Client: The target is SAT2 from Bugula neritina.

Target sequence: MADEFTVRKAVRADCKDIWEMFLQLQAMSDVTPEQVKFSKEALQRDGFDCSPPLFHCFVAEFRGVAIGYALYSYQYSAYEGGLEMRVSNLFVKEVYRCKGVGKLLFEALIEKAKQQKTVGIEWMVLNWNRTAIKFYENFGAQDLTITEKVHAFRISLSE

Starting minibinder: SRFAELPPDVQAELREAVETIIDVADATPAEPGLDENSPEGRRRAALAHAAHKTIKDYLLKYAEDEARQDAVADLLEENGGDDVLPLQ

Predicted complex (target, then binder):
């Protein structure tokens, strides 16, 4: 069964499926649709119609059906001395969980990050999601909340 | 594992949720005609969703309890649950 799961770069035609999966992901975080600032139009525009794109996506596929996705972008780290990949989303449809699809998506991200000669990959995990934290620790990731002891800040500038 | 230290009714509830997730994933076929929009596909999706919610609600309830968090993570790892709950 793992031989039948594949990961590929998303194309614009995938936006309907990615958007639907994004909504499923957001529902798990108890965020109402009205609180979500992202839109299907923004997904199409910012990921596929812009040059250069503001973010990139992989899609996990099973027999031509999208069953998961990863959304990532790049940022510069002066501390690490180079370009870093930032992963914003990684999601697998609930009926395809526990089949290694999440691992395939994450491995594709690592391969892409190496290909782009980044100095690292960063992402965030909600603190209640201990399962995901352990998954990433088993990949050898460092939990920066623990090791770096830094605060994360944000000022909202959108209306 | 720390899972065995949980109350027996909690153990049973969490085991049932994990078993449901795995059973649904095993039953979800590669066939194009049996999709998530069929009556059977919708039933499987609802079962999986409820099972995931059971695990999520437990983890949220005990967000500050490392022992309970670790117990659930151990259960999921024992059952191949490397992607049971998605990133973000």
């Amino acid at each position: 069964m793992a031989d039948e799961f594949t990961v590929r770069k998303a194309v614009r035609a995938d936006c309907k499926d990615i958007w639907e999966m994004f909504l499923q992901l957001q529902a798990m975080s108890d965020v109402t649709p009205e609180q979500v600032k992202f839109s299907k139009e923004a997904l199409q525009r910012d990921g596929f119609d812009c040059s250069p794109p503001l973010f990139h996506c992989f899609v996990a596929e099973f027999r031509g059906v999208a069953i998961g996705y990863a959304l990532y972008s790049y940022q510069y780290s002066a501390y690490e001395g180079g370009l870093e990949m930032r992963v914003s989303n990684l999601f697998v449809k609930e009926v395809y969980r526990c089949k290694g699809v999440g691992k395939l998506l994450f491995e594709a991200l690592i391969e892409k990050a190496k290909q782009q000669k980044t100095v690292g990959i960063e992402w965030m995990v909600l603190n209640w999601n201990r399962t995901a934290i352990k998954f990433y620790e088993n990949f050898g990731a460092q939990d920066l909340t623990i090791t770096e002891k830094v605060h994360a800040f944000r000022i909202s500038l959108s209306e | 594992s720390r899972f065995a230290e949980l109350p027996p009714d909690v153990q049973a509830e969490l085991r049932e949720a994990v078993e449901t997730i795995i059973d649904v994933a095993d039953a979800t076929p590669a066939e194009p005609g049996l999709d998530e929009n069929s009556p059977e596909g919708r039933r499987r999706a609802a079962l999986a969703h409820a099972a995931h919610k059971t695990i999520k609600d437990y983890l949220l309830k005990y967000a500050e309890d490392e022992a309970r968090q670790d117990a659930v993570a151990d259960l999921l790892e024992e059952n191949g649950g490397d992607d049971v709950l998605p990133l973000q």

Consultant: The structures and effects discussed here are a model's predictions, plausible but unverified by experiment.

Client: What do the binder substitutions Val24Ala in helix 1 and Asp70Ser in helix 3 do?

Consultant: The pair is predicted to be harmful. Val24 rests against target Val95, and Asp70 forms a salt bridge with target Arg130. Shorter side chains may weaken both contacts, but the variant cannot be placed reliably. The starting sequence remains the working design.

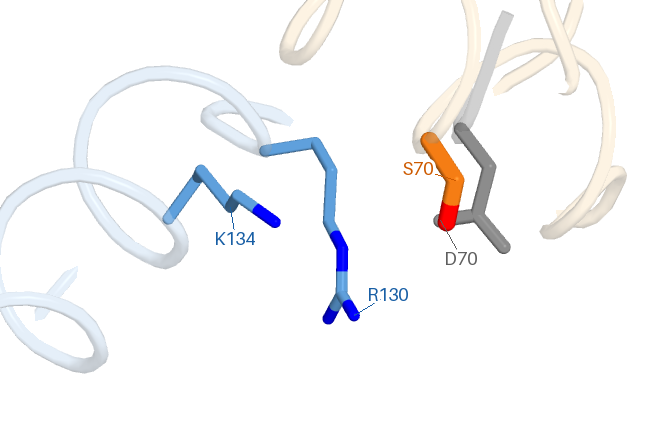
Asp70Ser, with the old side chain gray, the new one orange, and target Arg130 and Lys134 blue. Here and below, any dashes link polar atoms that lie close in one sampled model; the description keeps to bonds found in a majority of the models.

Client: What about His52Tyr and Lys56Trp in helix 2?

Consultant: This step underperforms in silico and is dropped. Both rings touch the target, but position 52 loses its hydrogen bond to target Arg97, and position 56 its polar links to target Met28 and Asp30. Either ring may be too bulky here.

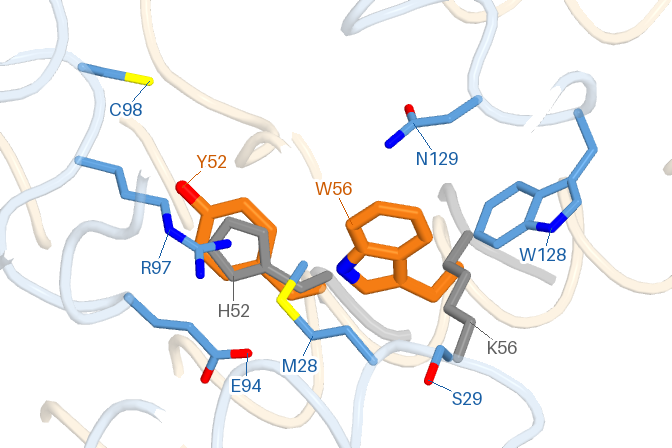
His52Tyr and Lys56Trp with target Met28, Glu94, Arg97 and Trp128.

Client: And Pro29Leu in helix 1 with Ala48Lys in helix 2?

Consultant: Together they are predicted to be very harmful, so neither is kept. Pro29 only grazes target Phe62, while Ala48 sits against target Glu94. A long lysine may not fit there despite its complementary charge, though the variant has no dependable placement to show this.

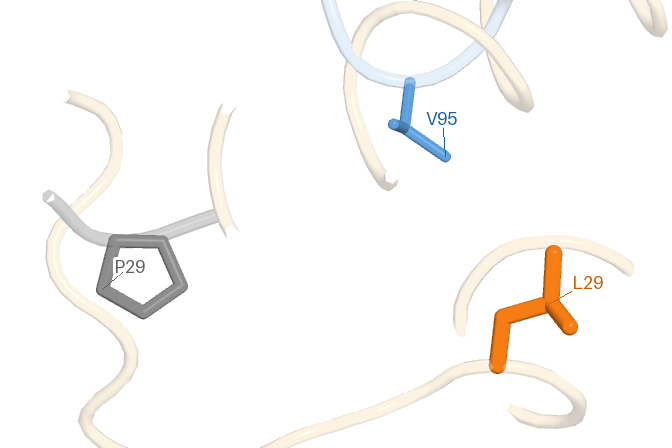
Pro29Leu overlaid on the earlier pose, with target Val95.

Client: How does Pro86Leu, in the binder's tail loop, fare?

Consultant: It outperforms the start in silico and becomes the working design. Proline contacts target Leu25, Phe91 and Asn129, whereas leucine nestles among target Leu90, Ala132, Phe135 and Tyr136. The tail's backbone hydrogen bonds also rearrange. The larger, more flexible side chain probably covers this hydrophobic surface better.

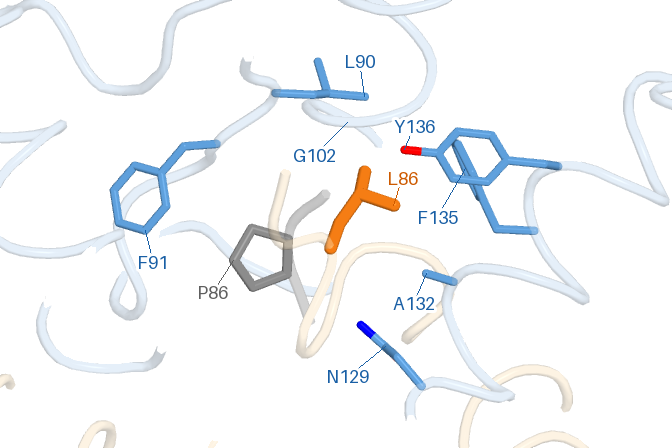
Pro86Leu with target Leu90, Ala132, Phe135 and Tyr136.

Client: What if that design takes Pro29Gln and Leu86Trp?

Consultant: This step is predicted to be helpful, and both substitutions join the working design. Trp86 lies against target Leu25, Met28, Phe91, Arg97 and Trp128, while binder Leu85 takes over target Ala132 and Phe135. Gln29 trades a backbone hydrogen bond to target Arg63 for contact with target Phe5 and a hydrogen bond to Lys99. Fuller packing at either site could explain the gain.

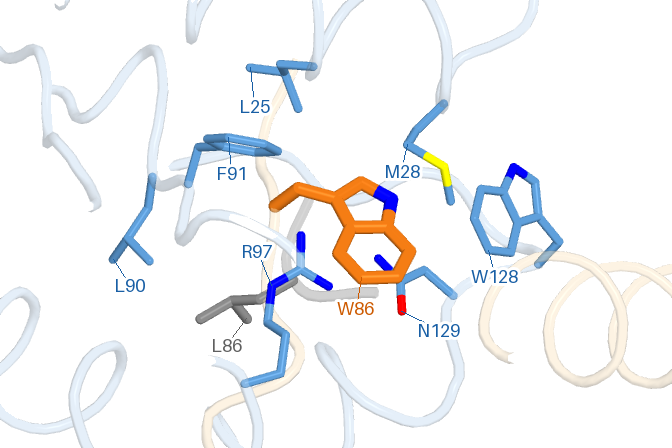
Leu86Trp with target Leu25, Met28, Phe91, Arg97 and Trp128.

Client: What comes of Ala25Glu in helix 1 with Asp74Glu in helix 3?

Consultant: The variant underperforms badly in silico and is set aside. Glu25 touches more of the target's Val95 to Lys99 loop than alanine does, but position 74 loses its salt bridge to target Lys134, and binder Gln29 its hydrogen bond. The cost may come from those losses or from burying a charge.

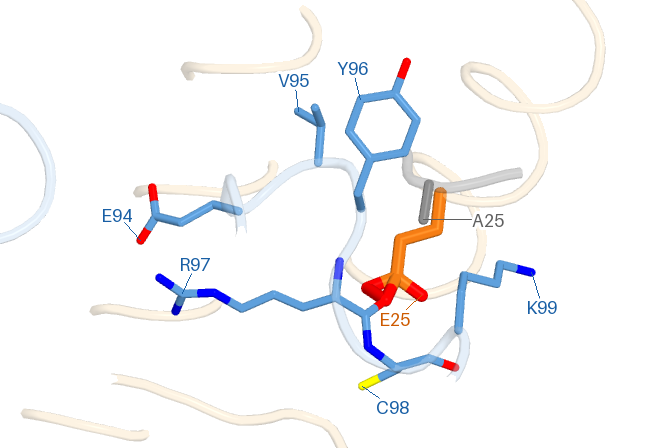
Ala25Glu with target residues Glu94 through Lys99.

Client: And Gln29Ala with Ala48Arg?

Consultant: These are predicted to be strongly harmful and are discarded. Alanine lacks Gln29's reach toward target Phe5 and Lys99, and arginine adds bulk where Ala48 meets target Glu94 and Val95. No trustworthy pose emerges. Both long replacements at 48 fare poorly, suggesting crowding, but each accompanies a change at 29.

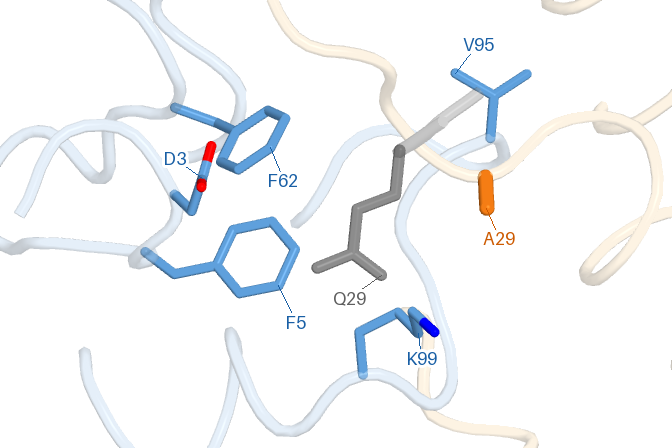
Gln29Ala overlaid on the earlier pose, with target Phe5, Phe62 and Lys99.

Client: How about Ala25Ser with His52Gln?

Consultant: The pair is predicted to be harmless, without a gain, so the working design stands. Ser25 keeps alanine's contacts and hydrogen-bonds to the backbone of target Arg97. Gln52 reproduces histidine's contacts with target Glu94 and Arg97, its amide apparently standing in for the polar ring.

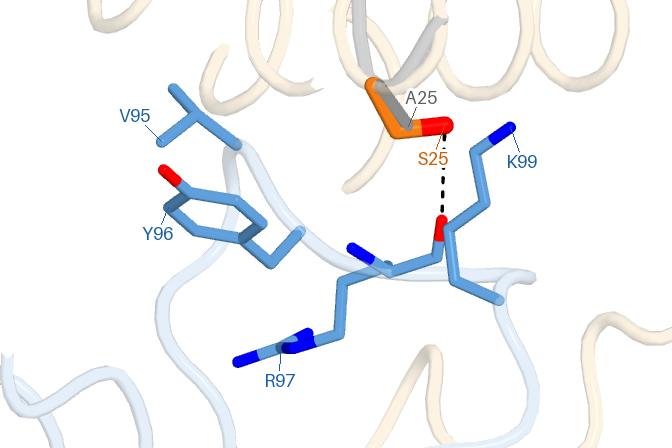
Ala25Ser with target Tyr96, Arg97 and Lys99.

Client: And Ala25Ser with Asp82Gly in the tail?

Consultant: This ties with the working design in silico and is not adopted. Serine makes the same extra bond, while glycine gives up most of Asp82's contact with target Phe135. Either both matter little or they cancel.

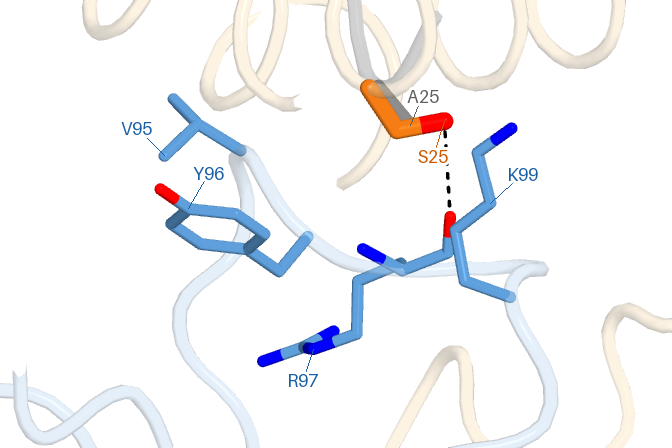
Ala25Ser beside target Val95, Tyr96, Arg97 and Lys99.

Client: What does Leu60Lys in helix 2 do?

Consultant: It is predicted to be harmless but no better, so leucine stays. Lysine still leans on target Trp128 and adds a salt bridge to target Asp30, while the tail sheds some packing. Surface salt bridges often yield little because water competes for the charges.

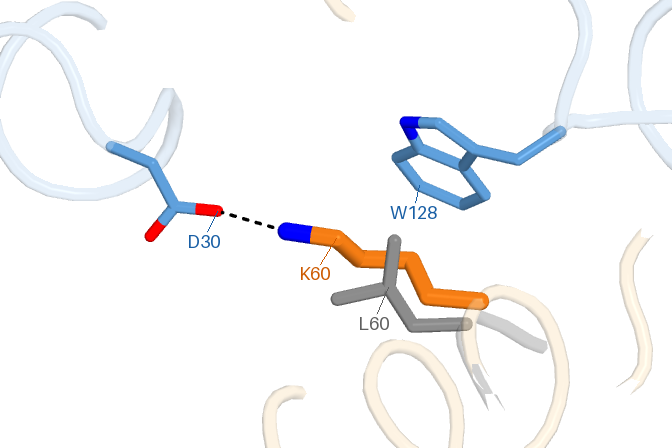
Leu60Lys with target Asp30 and Trp128.

Client: And Lys56His?

Consultant: Performance in silico is about level, and lysine is retained. Histidine keeps the contact with target Trp128 but loses the bonds to target Met28 and Asp30. Those links therefore look dispensable, and probably do not alone explain the earlier result with Lys56Trp.

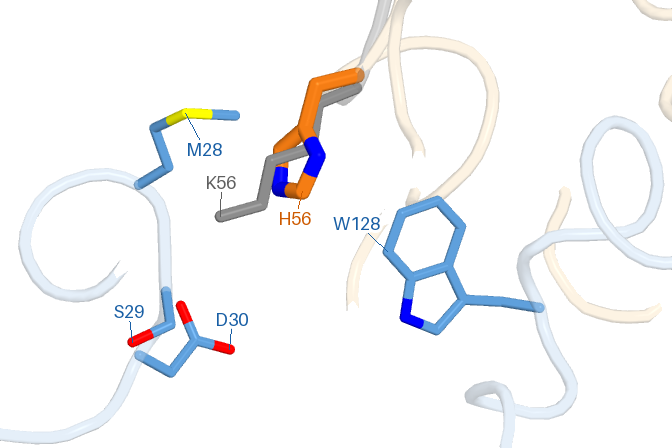
Lys56His with target Met28, Asp30 and Trp128.

Client: What about Ala45Arg in helix 2 with Leu87Pro in the tail?

Consultant: This step is predicted to be harmless, though it is not carried forward. Arg45 settles against target Val95, which alanine only brushes. Position 87 leaves target Val87, Asn89, Leu90, Trp123 and Tyr136 for target Leu25, Met28 and Ser29. The contacts do not explain why such a shift matters so little.

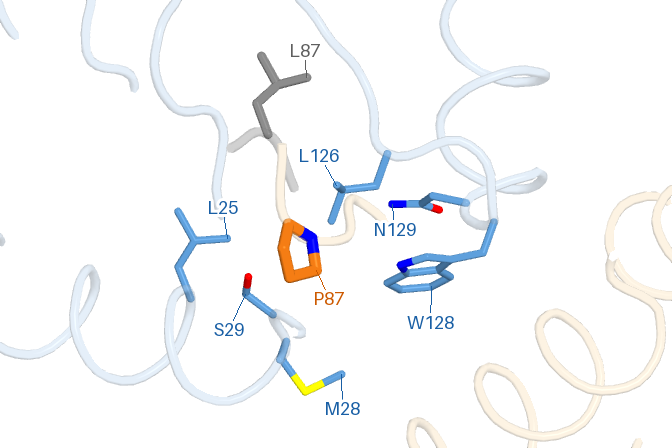
Leu87Pro, with the old binder overlaid on the new pose, near target Leu25, Met28 and Ser29.

Client: How does Gln88Tyr, at the binder's C-terminus, compare?

Consultant: It roughly matches the working design in silico, which stays unchanged. The side chain moves from target Leu126 to Met124, perhaps an even exchange. Binder His52 also loses its hydrogen bond to target Arg97 without evident cost.

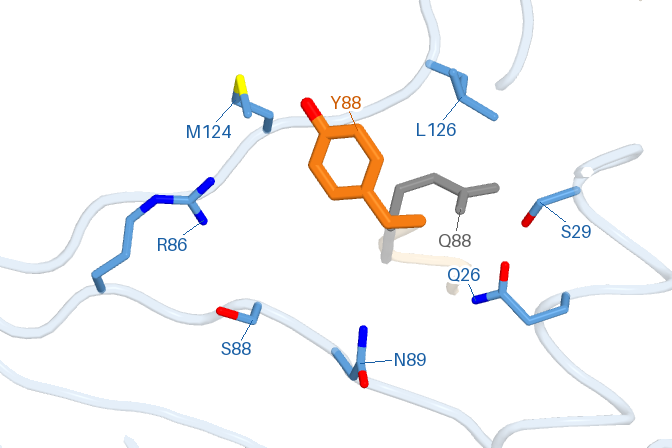
Gln88Tyr with target Met124 and Leu126.

Client: And Gln29Val?

Consultant: Valine is predicted to be harmless, but does not displace glutamine. It keeps the contacts with target Phe5 and Phe62, adds Tyr96, and forfeits the hydrogen bond to target Lys99. Packing against these aromatic rings may be enough.

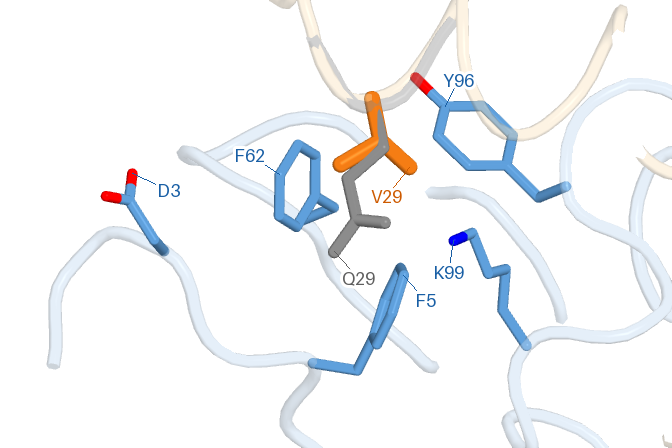
Gln29Val with target Phe5, Phe62, Tyr96 and Lys99.

Client: What happens with Ile21Ala in helix 1?

Consultant: It underperforms by a wide margin in silico and is rejected. Isoleucine presses against target Arg97 and Cys98, whereas alanine scarcely reaches Cys98. Binder His52 loses its hydrogen bond too, but that is tolerated with Gln88Tyr, so the missing hydrophobic bulk is the likelier cause.

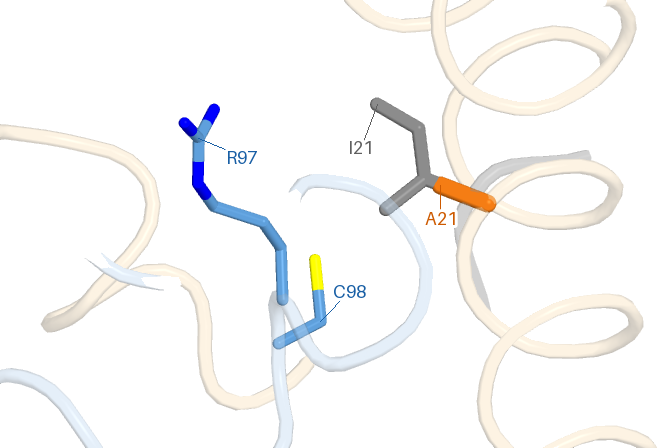
Ile21Ala with target Arg97 and Cys98.

Client: And Lys56Arg?

Consultant: The swap is predicted to be harmless, with no advantage, and is left out. Arginine preserves the hydrogen bond to target Met28's backbone and the contact with target Trp128. The lost salt bridge to target Asp30 again seems unnecessary.

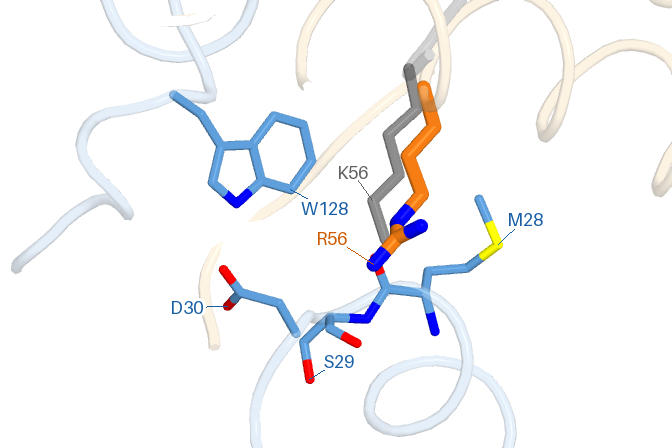
Lys56Arg with target Met28, Asp30 and Trp128.

Client: Which design is best overall?

Consultant: The one carrying Pro29Gln and Pro86Trp, which far outperforms the start in silico and has a confidently modelled interface.

Its sequence: SRFAELPPDVQAELREAVETIIDVADATQAEPGLDENSPEGRRRAALAHAAHKTIKDYLLKYAEDEARQDAVADLLEENGGDDVLWLQ

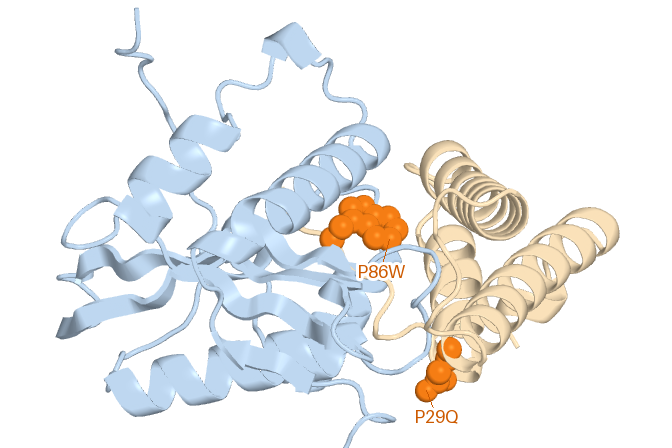
The final complex, with the target pale blue, the binder pale orange, and side chains that differ from the start as orange spheres.

Client: What does this target want from a binder?

Consultant: The predictions most clearly favor hydrophobic bulk at two binder positions: isoleucine at 21, against target Arg97 and Cys98, and leucine or tryptophan at 86. With tryptophan near target Phe91 and Trp128, binder Leu85 covers the patch around target Phe135.

They accept glutamine or valine at binder position 29, alanine or serine at 25, histidine or glutamine at 52, and lysine, histidine or arginine at 56, beside target Trp128. Added polar bonds at 25 and 60 bring no evident gain.

They disfavor shrinking binder Ile21. Less certainly, because these substitutions come in pairs, they argue against long cationic residues at 48, glutamate at 25 and large aromatics at 52 and 56, and for keeping binder Val24 and the salt bridges from Asp70 and Asp74 to target Arg130 and Lys134.